Designing a minibinder against an Alistipes Gp36 family protein

The target is a phage protein of the Gp36 family from Alistipes, possibly a single domain of it.

Target sequence: MYITEEDILNIIAKDDFDAALAEGFTSMEALTRTACSTMRNYLYQRYRIGSEFNKAGEARNPYLVMIACDITLYLLFSSLPGRLTDDDIRYVRYQAAIRWLEQVAAGKVGAGIPSLTDPEEDGTDPEKNPEYYSSIRFESEEKLQNEY

Starting binder: MDEAERVLAAIEDRLEDRALRALLAVLQAMVKEIIKIEEPEVFEDDVEYMRLKIETFFKRRGRSEDIERLRRAAERVLRILERRLRRLRRAS

Co-folded model of the target and the binder:
Amino acid sequence: MYITEEDILNIIAKDDFDAALAEGFTSMEALTRTACSTMRNYLYQRYRIGSEFNKAGEARNPYLVMIACDITLYLLFSSLPGRLTDDDIRYVRYQAAIRWLEQVAAGKVGAGIPSLTDPEEDGTDPEKNPEYYSSIRFESEEKLQNEY
Amino acid sequence: MDEAERVLAAIEDRLEDRALRALLAVLQAMVKEIIKIEEPEVFEDDVEYMRLKIETFFKRRGRSEDIERLRRAAERVLRILERRLRRLRRAS
């Protein structure tokens, strides 16, 4: 799991988080899986997001960790009746996170991780993401964002 | 090193609390990407996201010397970035 409970607890009190999980009959693992899948749909064509999601601790990009936490918390609280209004900070932060992902997908801002055109960070294996290059080649005529 | 990055680097060794260090790391990562943005509307959007993170973090915190040190640094970073936004708008 890319983000940890500790990452979430930098944003929300533990009692509030535990109560929301119980009320929603869900788990952090399920919510995080959806959040990371959402992020991957925006990032996979330009960046080595699979490699980033395999990182742990301080090796992770803190900005992407924050994006994942904001999406996860939105998913949690949006599933609870009457918990989100249009001005709820969780909704506002979610909108900002998605807007950022859209900017990255459009090439207007960098994701802060290696792009598919960059050498790998360790510099020892130039073939670490061959399937992404193959995917780009097959989809080069369609500027289609994968919506999964 | 950019001025905003220097403000954050100057306090890096002074923070012991894990949550404060986590916010600092997030701000450093955000600044690193924001300063590369040349389009004023995109720059402004990302600075506002940073402001949201800063405001929500400190809303739930008490007062200590380290909390106030990070708060002041974060606010100074926001002022630096807003000045840069004004320059970007004049150049566009």
């Amino acid at each position: 799991m890319y983000i940890t409970e500790e990452d979430i607890l930098n944003i929300i009190a533990k009692d509030d988080f535990d109560a929301a999980l119980a009320e929603g009959f869900t788990s952090m693992e399920a919510l995080t899986r959806t959040a990371c899948s959402t992020m991957r749909n925006y990032l996979y064509q330009r960046y080595r997001i699979g490699s980033e999601f395999n990182k742990a601790g301080e090796a992770r990009n803190p900005y992407l960790v924050m994006i994942a936490c904001d999406i996860t918390l939105y998913l949690l609280f949006s599933s609870l009746p009457g918990r989100l209004t249009d001005d709820d900070i969780r909704y506002v932060r979610y909108q900002a996170a998605i807007r950022w992902l859209e900017q990255v997908a459009a090439g207007k801002v960098g994701a802060g991780i290696p792009s598919l055109t960059d050498p790998e960070e360790d510099g020892t294996d130039p073939e670490k993401n061959p399937e992404y290059y193959s995917s780009i080649r097959f989809e080069s005529e369609e500027k289609l964002q994968n919506e999964y | 090193m950019d001025e905003a990055e220097r403000v954050l680097a100057a306090i890096e060794d002074r923070l012991e609390d894990r949550a404060l260090r986590a916010l600092l790391a997030v701000l450093q990562a955000m600044v690193k990407e924001i300063i590369k943005i040349e389009e004023p509307e995109v720059f402004e959007d990302d600075v506002e996201y940073m402001r949201l993170k800063i405001e929500t973090f400190f809303k739930r915190r008490g007062r200590s010397e380290d909390i106030e040190r990070l708060r002041r640094a974060a606010e100074r970073v926001l002022r630096i970035l807003e000045r840069r936004l004004r320059r970007l708008r004049r150049a566009s």

All structures and binding outcomes here are computational predictions, and none has been measured.

1. Problem: How does the starting binder, our first template, respond to R18->N + R60->M? Solution: Predicted binding is much weaker, and the template stays. R18, in the second helix, forms a salt bridge with target E6, while loop residue R60 hydrogen-bonds to the backbone of target I11 and rests against I12. The variant cannot be placed reliably on the target. These polar anchors may matter, but their separate roles are unresolved.

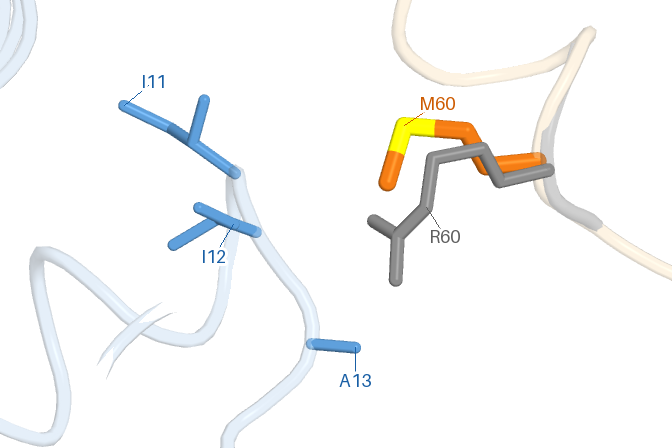
R60->M near target I11, I12 and A13, overlaid on the earlier design's pose, with the old side chain gray, the new one orange and target residues blue. The close-ups each come from a single predicted structure, whose polar contacts are dashed; the description keeps to bonds found in a majority of the models.

2. Problem: What follows from D46->Q + K53->Y in the third helix? Solution: The modelled interaction gets much stronger, and this becomes the template. D46 only grazes the target, whereas the longer Q46 hydrogen-bonds to target Y63 and Q103 and touches V109. Y53 keeps the contact with target M66 and sets a neutral ring against R93, where lysine brought a like charge. Added reach and relieved repulsion could both contribute.

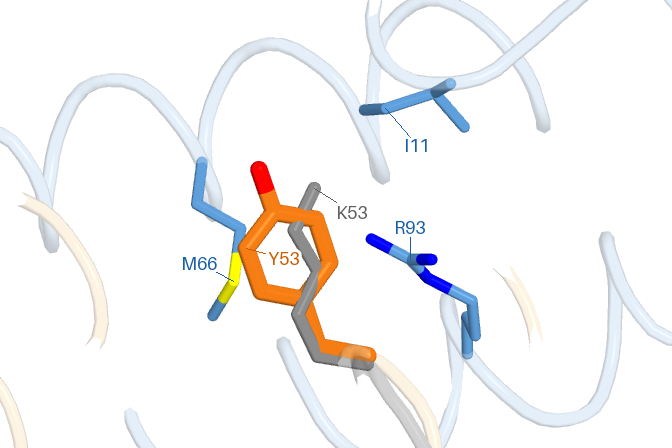
K53->Y beside target I11, M66 and R93.

3. Problem: What does A19->Q do in the second helix? Solution: It is predicted to be tolerated, without displacing the template. Alanine skims target N10, and glutamine reaches the backbone of target L9. Its hydrogen bond brings no evident gain, perhaps because water serves those polar groups equally well.

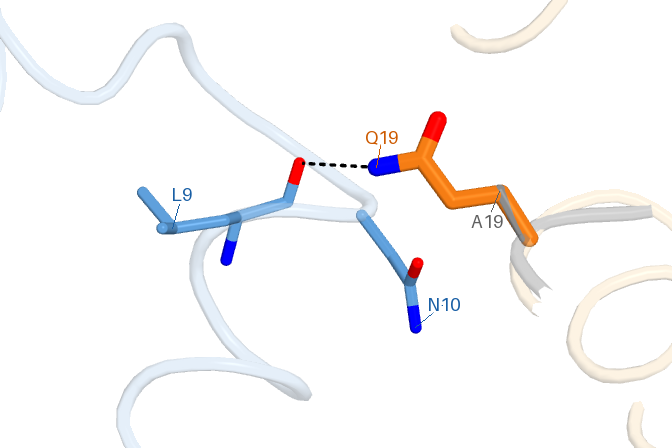
A19->Q near target L9 and N10.

4. Problem: How does E33->Y fare, later in that helix? Solution: It is predicted to be very damaging and is dropped. E33 lies against target loop glycines G110 and G112. Tyrosine hydrogen-bonds to target N61 and touches Y63, G112 and I113, but binder D45 and Q46 lose their hydrogen bonds to target Q103. The ring may gain its contacts by disturbing the neighboring helix's fit.

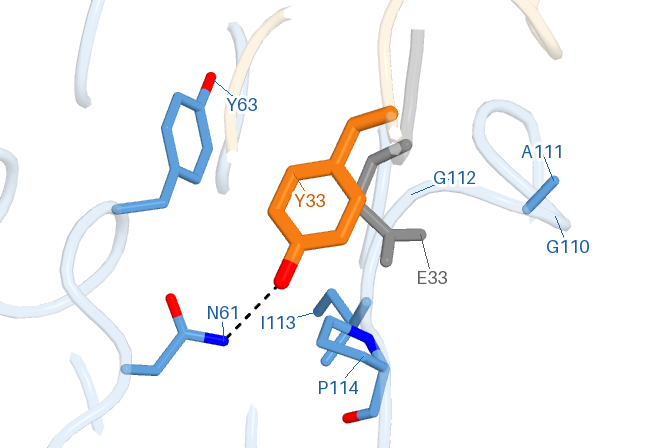
E33->Y with target N61, Y63 and G110 through P114.

5. Problem: What is the effect of D45->Y in the third helix? Solution: Predicted binding is reduced, so D45 stays. Aspartate sits against positively charged target R99 and hydrogen-bonds to Q103. Tyrosine touches both but loses that bond and the negative charge, suggesting that polar complementarity counts for more than bulk here.

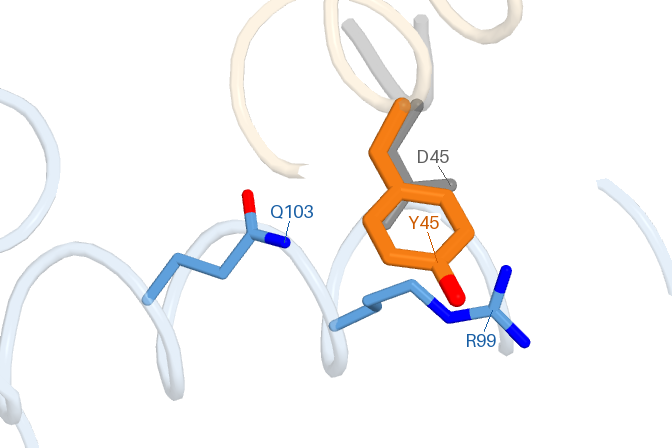
D45->Y beside target R99 and Q103.

6. Problem: What happens with Y53->R? Solution: The modelled interaction gets weaker, and tyrosine is retained. Arginine still touches target M66 and adds a salt bridge to D70, but it replaces the ring's contact with target R93 by a nearby positive charge. As with the original lysine, repulsion is a plausible cost.

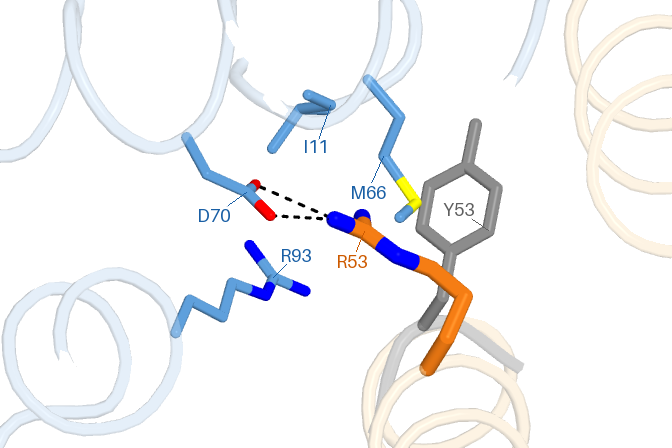
Y53->R among target I11, M66, D70 and R93.

7. Problem: How does the second helix take A22->R + E33->R? Solution: The pair is predicted to impair binding severely and is discarded. A22 only brushes target N10; R22 forms salt bridges with target E6 and D7 but sits close to the binder's own R60. R33 loses glutamate's snug contact with target G110 and G112. The new salt bridges do not rescue the pair, and neither substitution can be blamed alone.

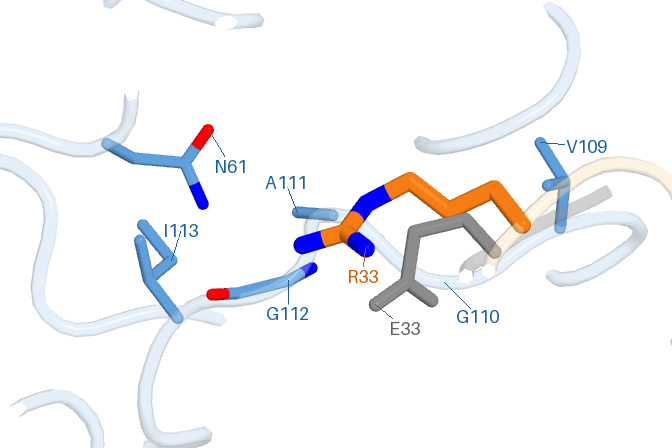
E33->R near target N61 and V109 through I113.

8. Problem: What comes of L52->M in the third helix? Solution: Predicted binding is essentially unchanged, as is the template. Leucine lies against target V92 and R93, and methionine also reaches I89. Either nonpolar side chain seems adequate for this patch.

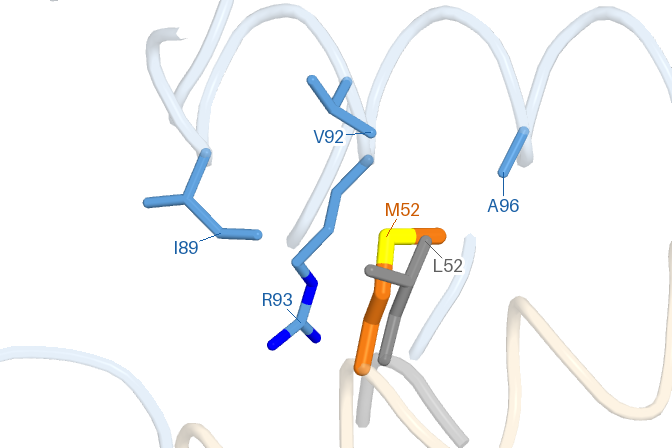
L52->M with target I89, V92, R93 and A96.

9. Problem: What do M30->Y + V42->K do together? Solution: Predicted binding is far weaker, so neither is kept. In the second helix, Y30 retains target Y63 but trades M66 for W100. In the third, K42 retains target Q103 but loses valine's contact with K108, a like charge for lysine. Binder D45 and Q46 also lose their hydrogen bonds to target Q103. Ring bulk, charge or both may shift the fit.

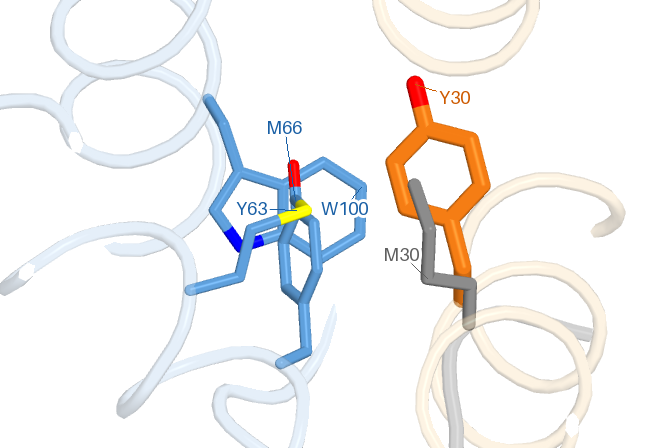
M30->Y beside target Y63, M66 and W100.

10. Problem: What is the result of E39->W + F57->E? Solution: The combination is predicted to be damaging and is set aside. Loop residue E39 grazes target K108, while W39 finds no stable partner. In the third helix, F57 scarcely meets target N10, and E57 forms a salt bridge with R93. Meanwhile binder Y49 loses its hydrogen bond to target D70, and V42 and D45 lose contacts. These losses may outweigh the bridge, though which substitution causes them is unclear.

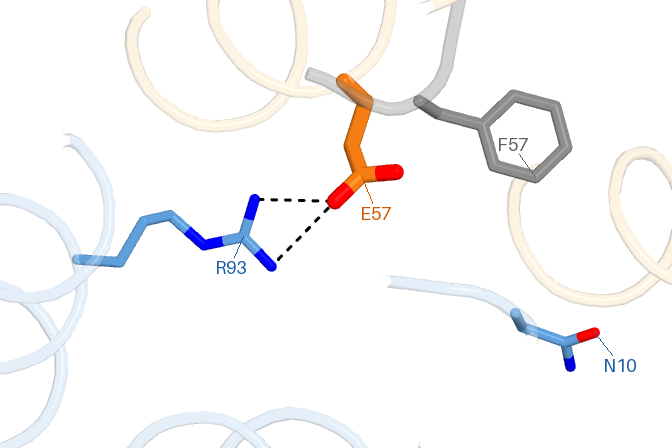
F57->E near target N10 and R93.

11. Problem: How does A29->F play out in the second helix? Solution: The modelled interaction gets much weaker, and alanine stays. A29 fits against target P62. Phenylalanine instead reaches target Y63, W100, A111 and G112, while binder E33 loses target G110. A small side chain probably lets this helix sit properly.

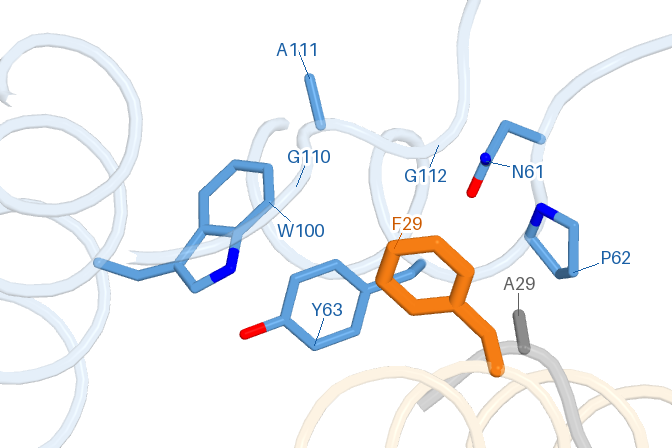
A29->F with target N61 through Y63, W100 and G110 through G112.

12. Problem: What does Y49->I do in the third helix? Solution: It is predicted to improve binding and joins the template. Tyrosine contacts target M66, I67, A96 and A97 and hydrogen-bonds to D70; isoleucine lies against R99 and W100 instead. Binder A19 and A22 now meet target N10, and V26 meets Y63, although other contacts lapse, including the Q46 hydrogen bond to target Y63. The smaller, branched side chain may let both helices settle more favorably.

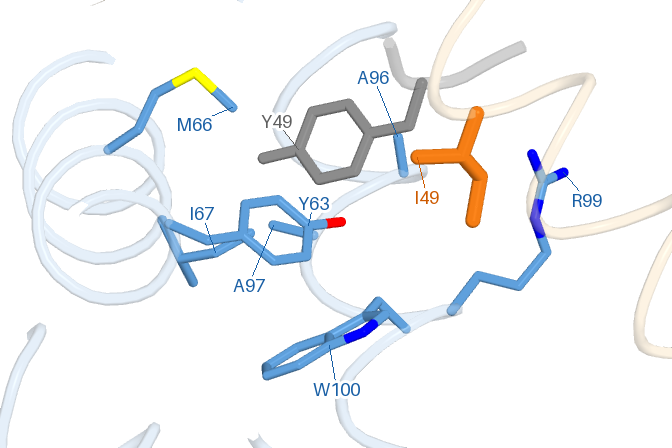
Y49->I among target Y63, M66, I67, A96, A97, R99 and W100.

13. Problem: How does the template respond to E33->N? Solution: Predicted binding is sharply reduced, so E33 remains. The shorter, neutral asparagine only skims target G110, A111 and G112. Alongside the tyrosine and arginine variants, this suggests that the loop suits glutamate's particular combination of length, shape and charge.

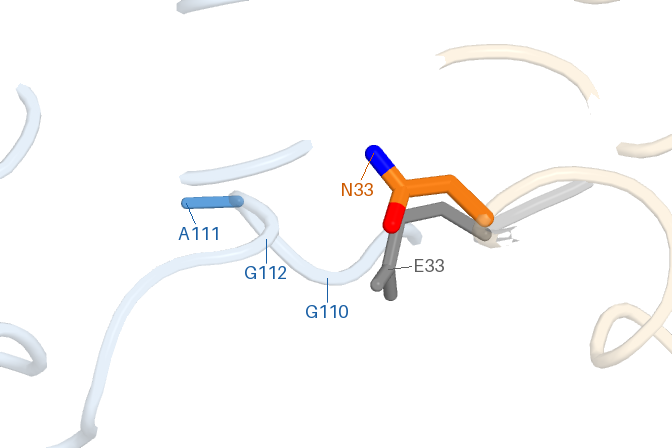
E33->N beside target G110, A111 and G112.

14. Problem: What follows from V42->A? Solution: The substitution is predicted to be tolerated, and the template is left as it is. Alanine preserves the contact with target K108, while binder L52 gains contacts with target R93 and A96. Valine's extra bulk appears dispensable.

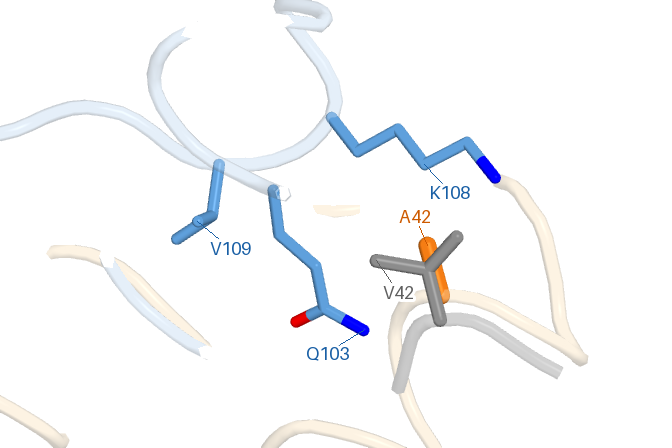
V42->A near target Q103, K108 and V109.

15. Problem: What is the effect of A19->S? Solution: Predicted binding stays about level, and alanine is retained. Both residues touch target N10. Like glutamine earlier, serine adds polarity without clear benefit, so this position seems permissive.

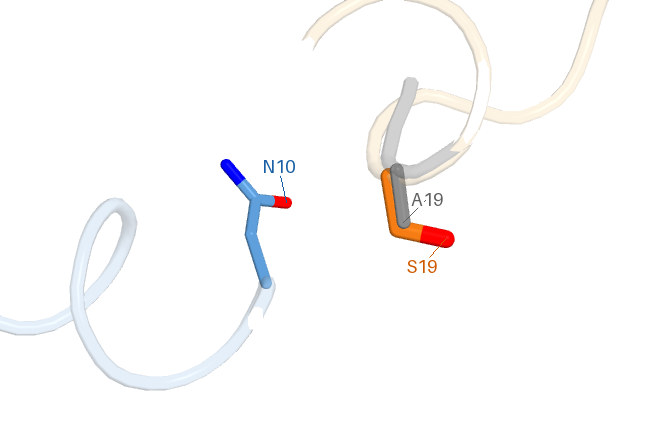
A19->S beside target N10.

16. Problem: How do V26->A + Q46->F fare? Solution: Predicted binding is weaker, and the pair is dropped. In the second helix, V26 touches target P62, Y63 and M66, whereas alanine reaches only M66. F46 lies against target W100, Q103 and V109 but gives up the hydrogen bond to Q103. Lost nonpolar contact at position 26 is a plausible cause, though this step does not isolate it.

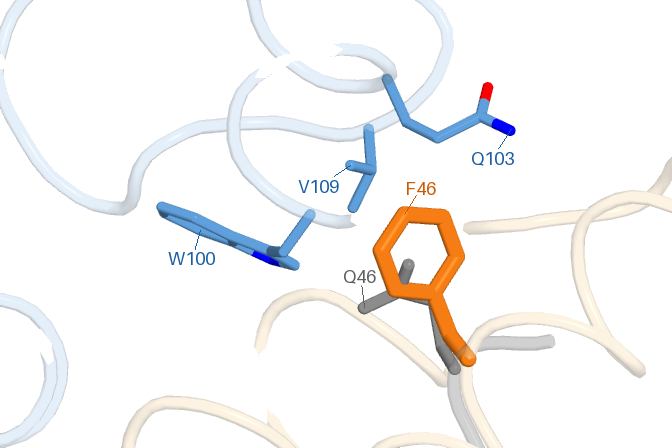
Q46->F with target W100, Q103 and V109.

17. Problem: What happens with I37->E in the loop between the second and third helices? Solution: It is predicted to impair binding and is not adopted. Both side chains touch target V109, and the third helix even gains contacts, so the contacts alone do not explain the decline. A charged group may simply be a poorer neighbor for valine.

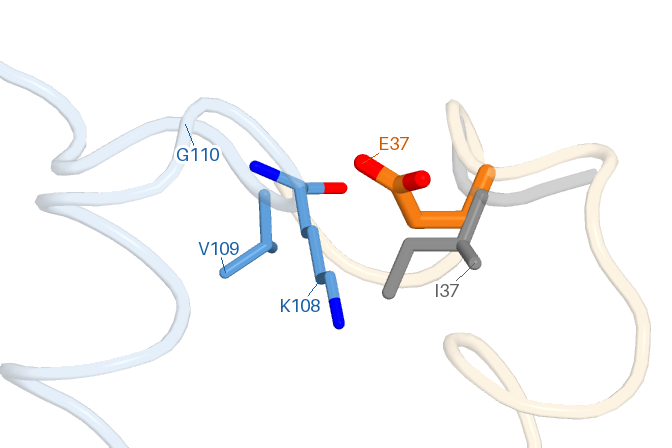
I37->E near target K108, V109 and G110.

18. Problem: What comes of Q46->E? Solution: Predicted binding is about the same, so glutamine stays. Glutamate keeps target V109 but loses the hydrogen bond to Q103, and binder D45 loses its salt bridge with target R99. Elsewhere, binder Y53 gains a hydrogen bond to the backbone of target A97. The changes may offset one another, and the Q46 hydrogen bond appears not to be essential.

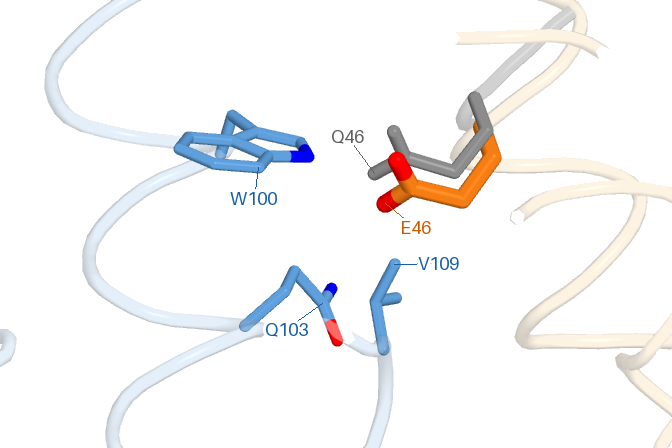
Q46->E beside target W100, Q103 and V109.

The best design overall comes from step 12 and carries D46->Q + Y49->I + K53->Y. Its predicted binding is much stronger than that of the starting binder, and its interface is modelled with confidence.

Final binder: MDEAERVLAAIEDRLEDRALRALLAVLQAMVKEIIKIEEPEVFEDQVEIMRLYIETFFKRRGRSEDIERLRRAAERVLRILERRLRRLRRAS

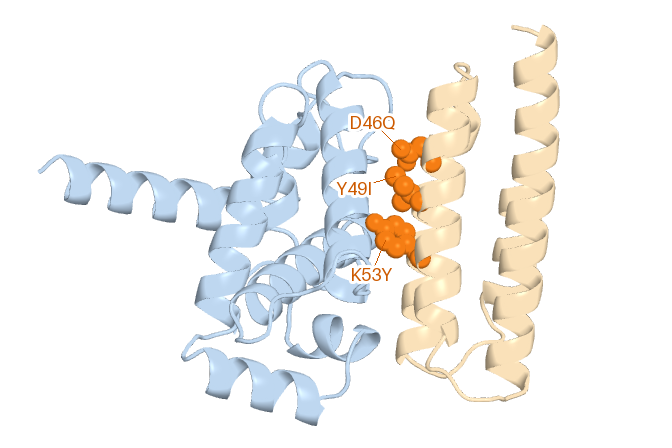
The whole final complex, with the target pale blue, the binder pale orange and side chains that differ from the start as orange spheres.

For this target, the predictions favor a binder whose second helix holds a small A29 against target P62, nonpolar V26 and M30 around target Y63, and E33 against target G110 and G112. The following loop does better with nonpolar I37 beside target V109. On the third helix, they favor acidic D45 by target R99 and Q103, glutamine or glutamate at 46 reaching target V109, compact nonpolar I49 against target R99 and W100, and neutral aromatic Y53 against target M66 and R93. Binder R18 keeps its salt bridge to target E6, though it was never changed alone. Positions 19, 42 and 52 tolerate modest changes.

The predictions argue against aromatic rings at binder positions 29, 33, 45 and 49, a positive charge at 53, a negative charge at 37, and each replacement tried for E33. An extra hydrogen bond or salt bridge is not enough to improve predicted binding when the surrounding fit suffers.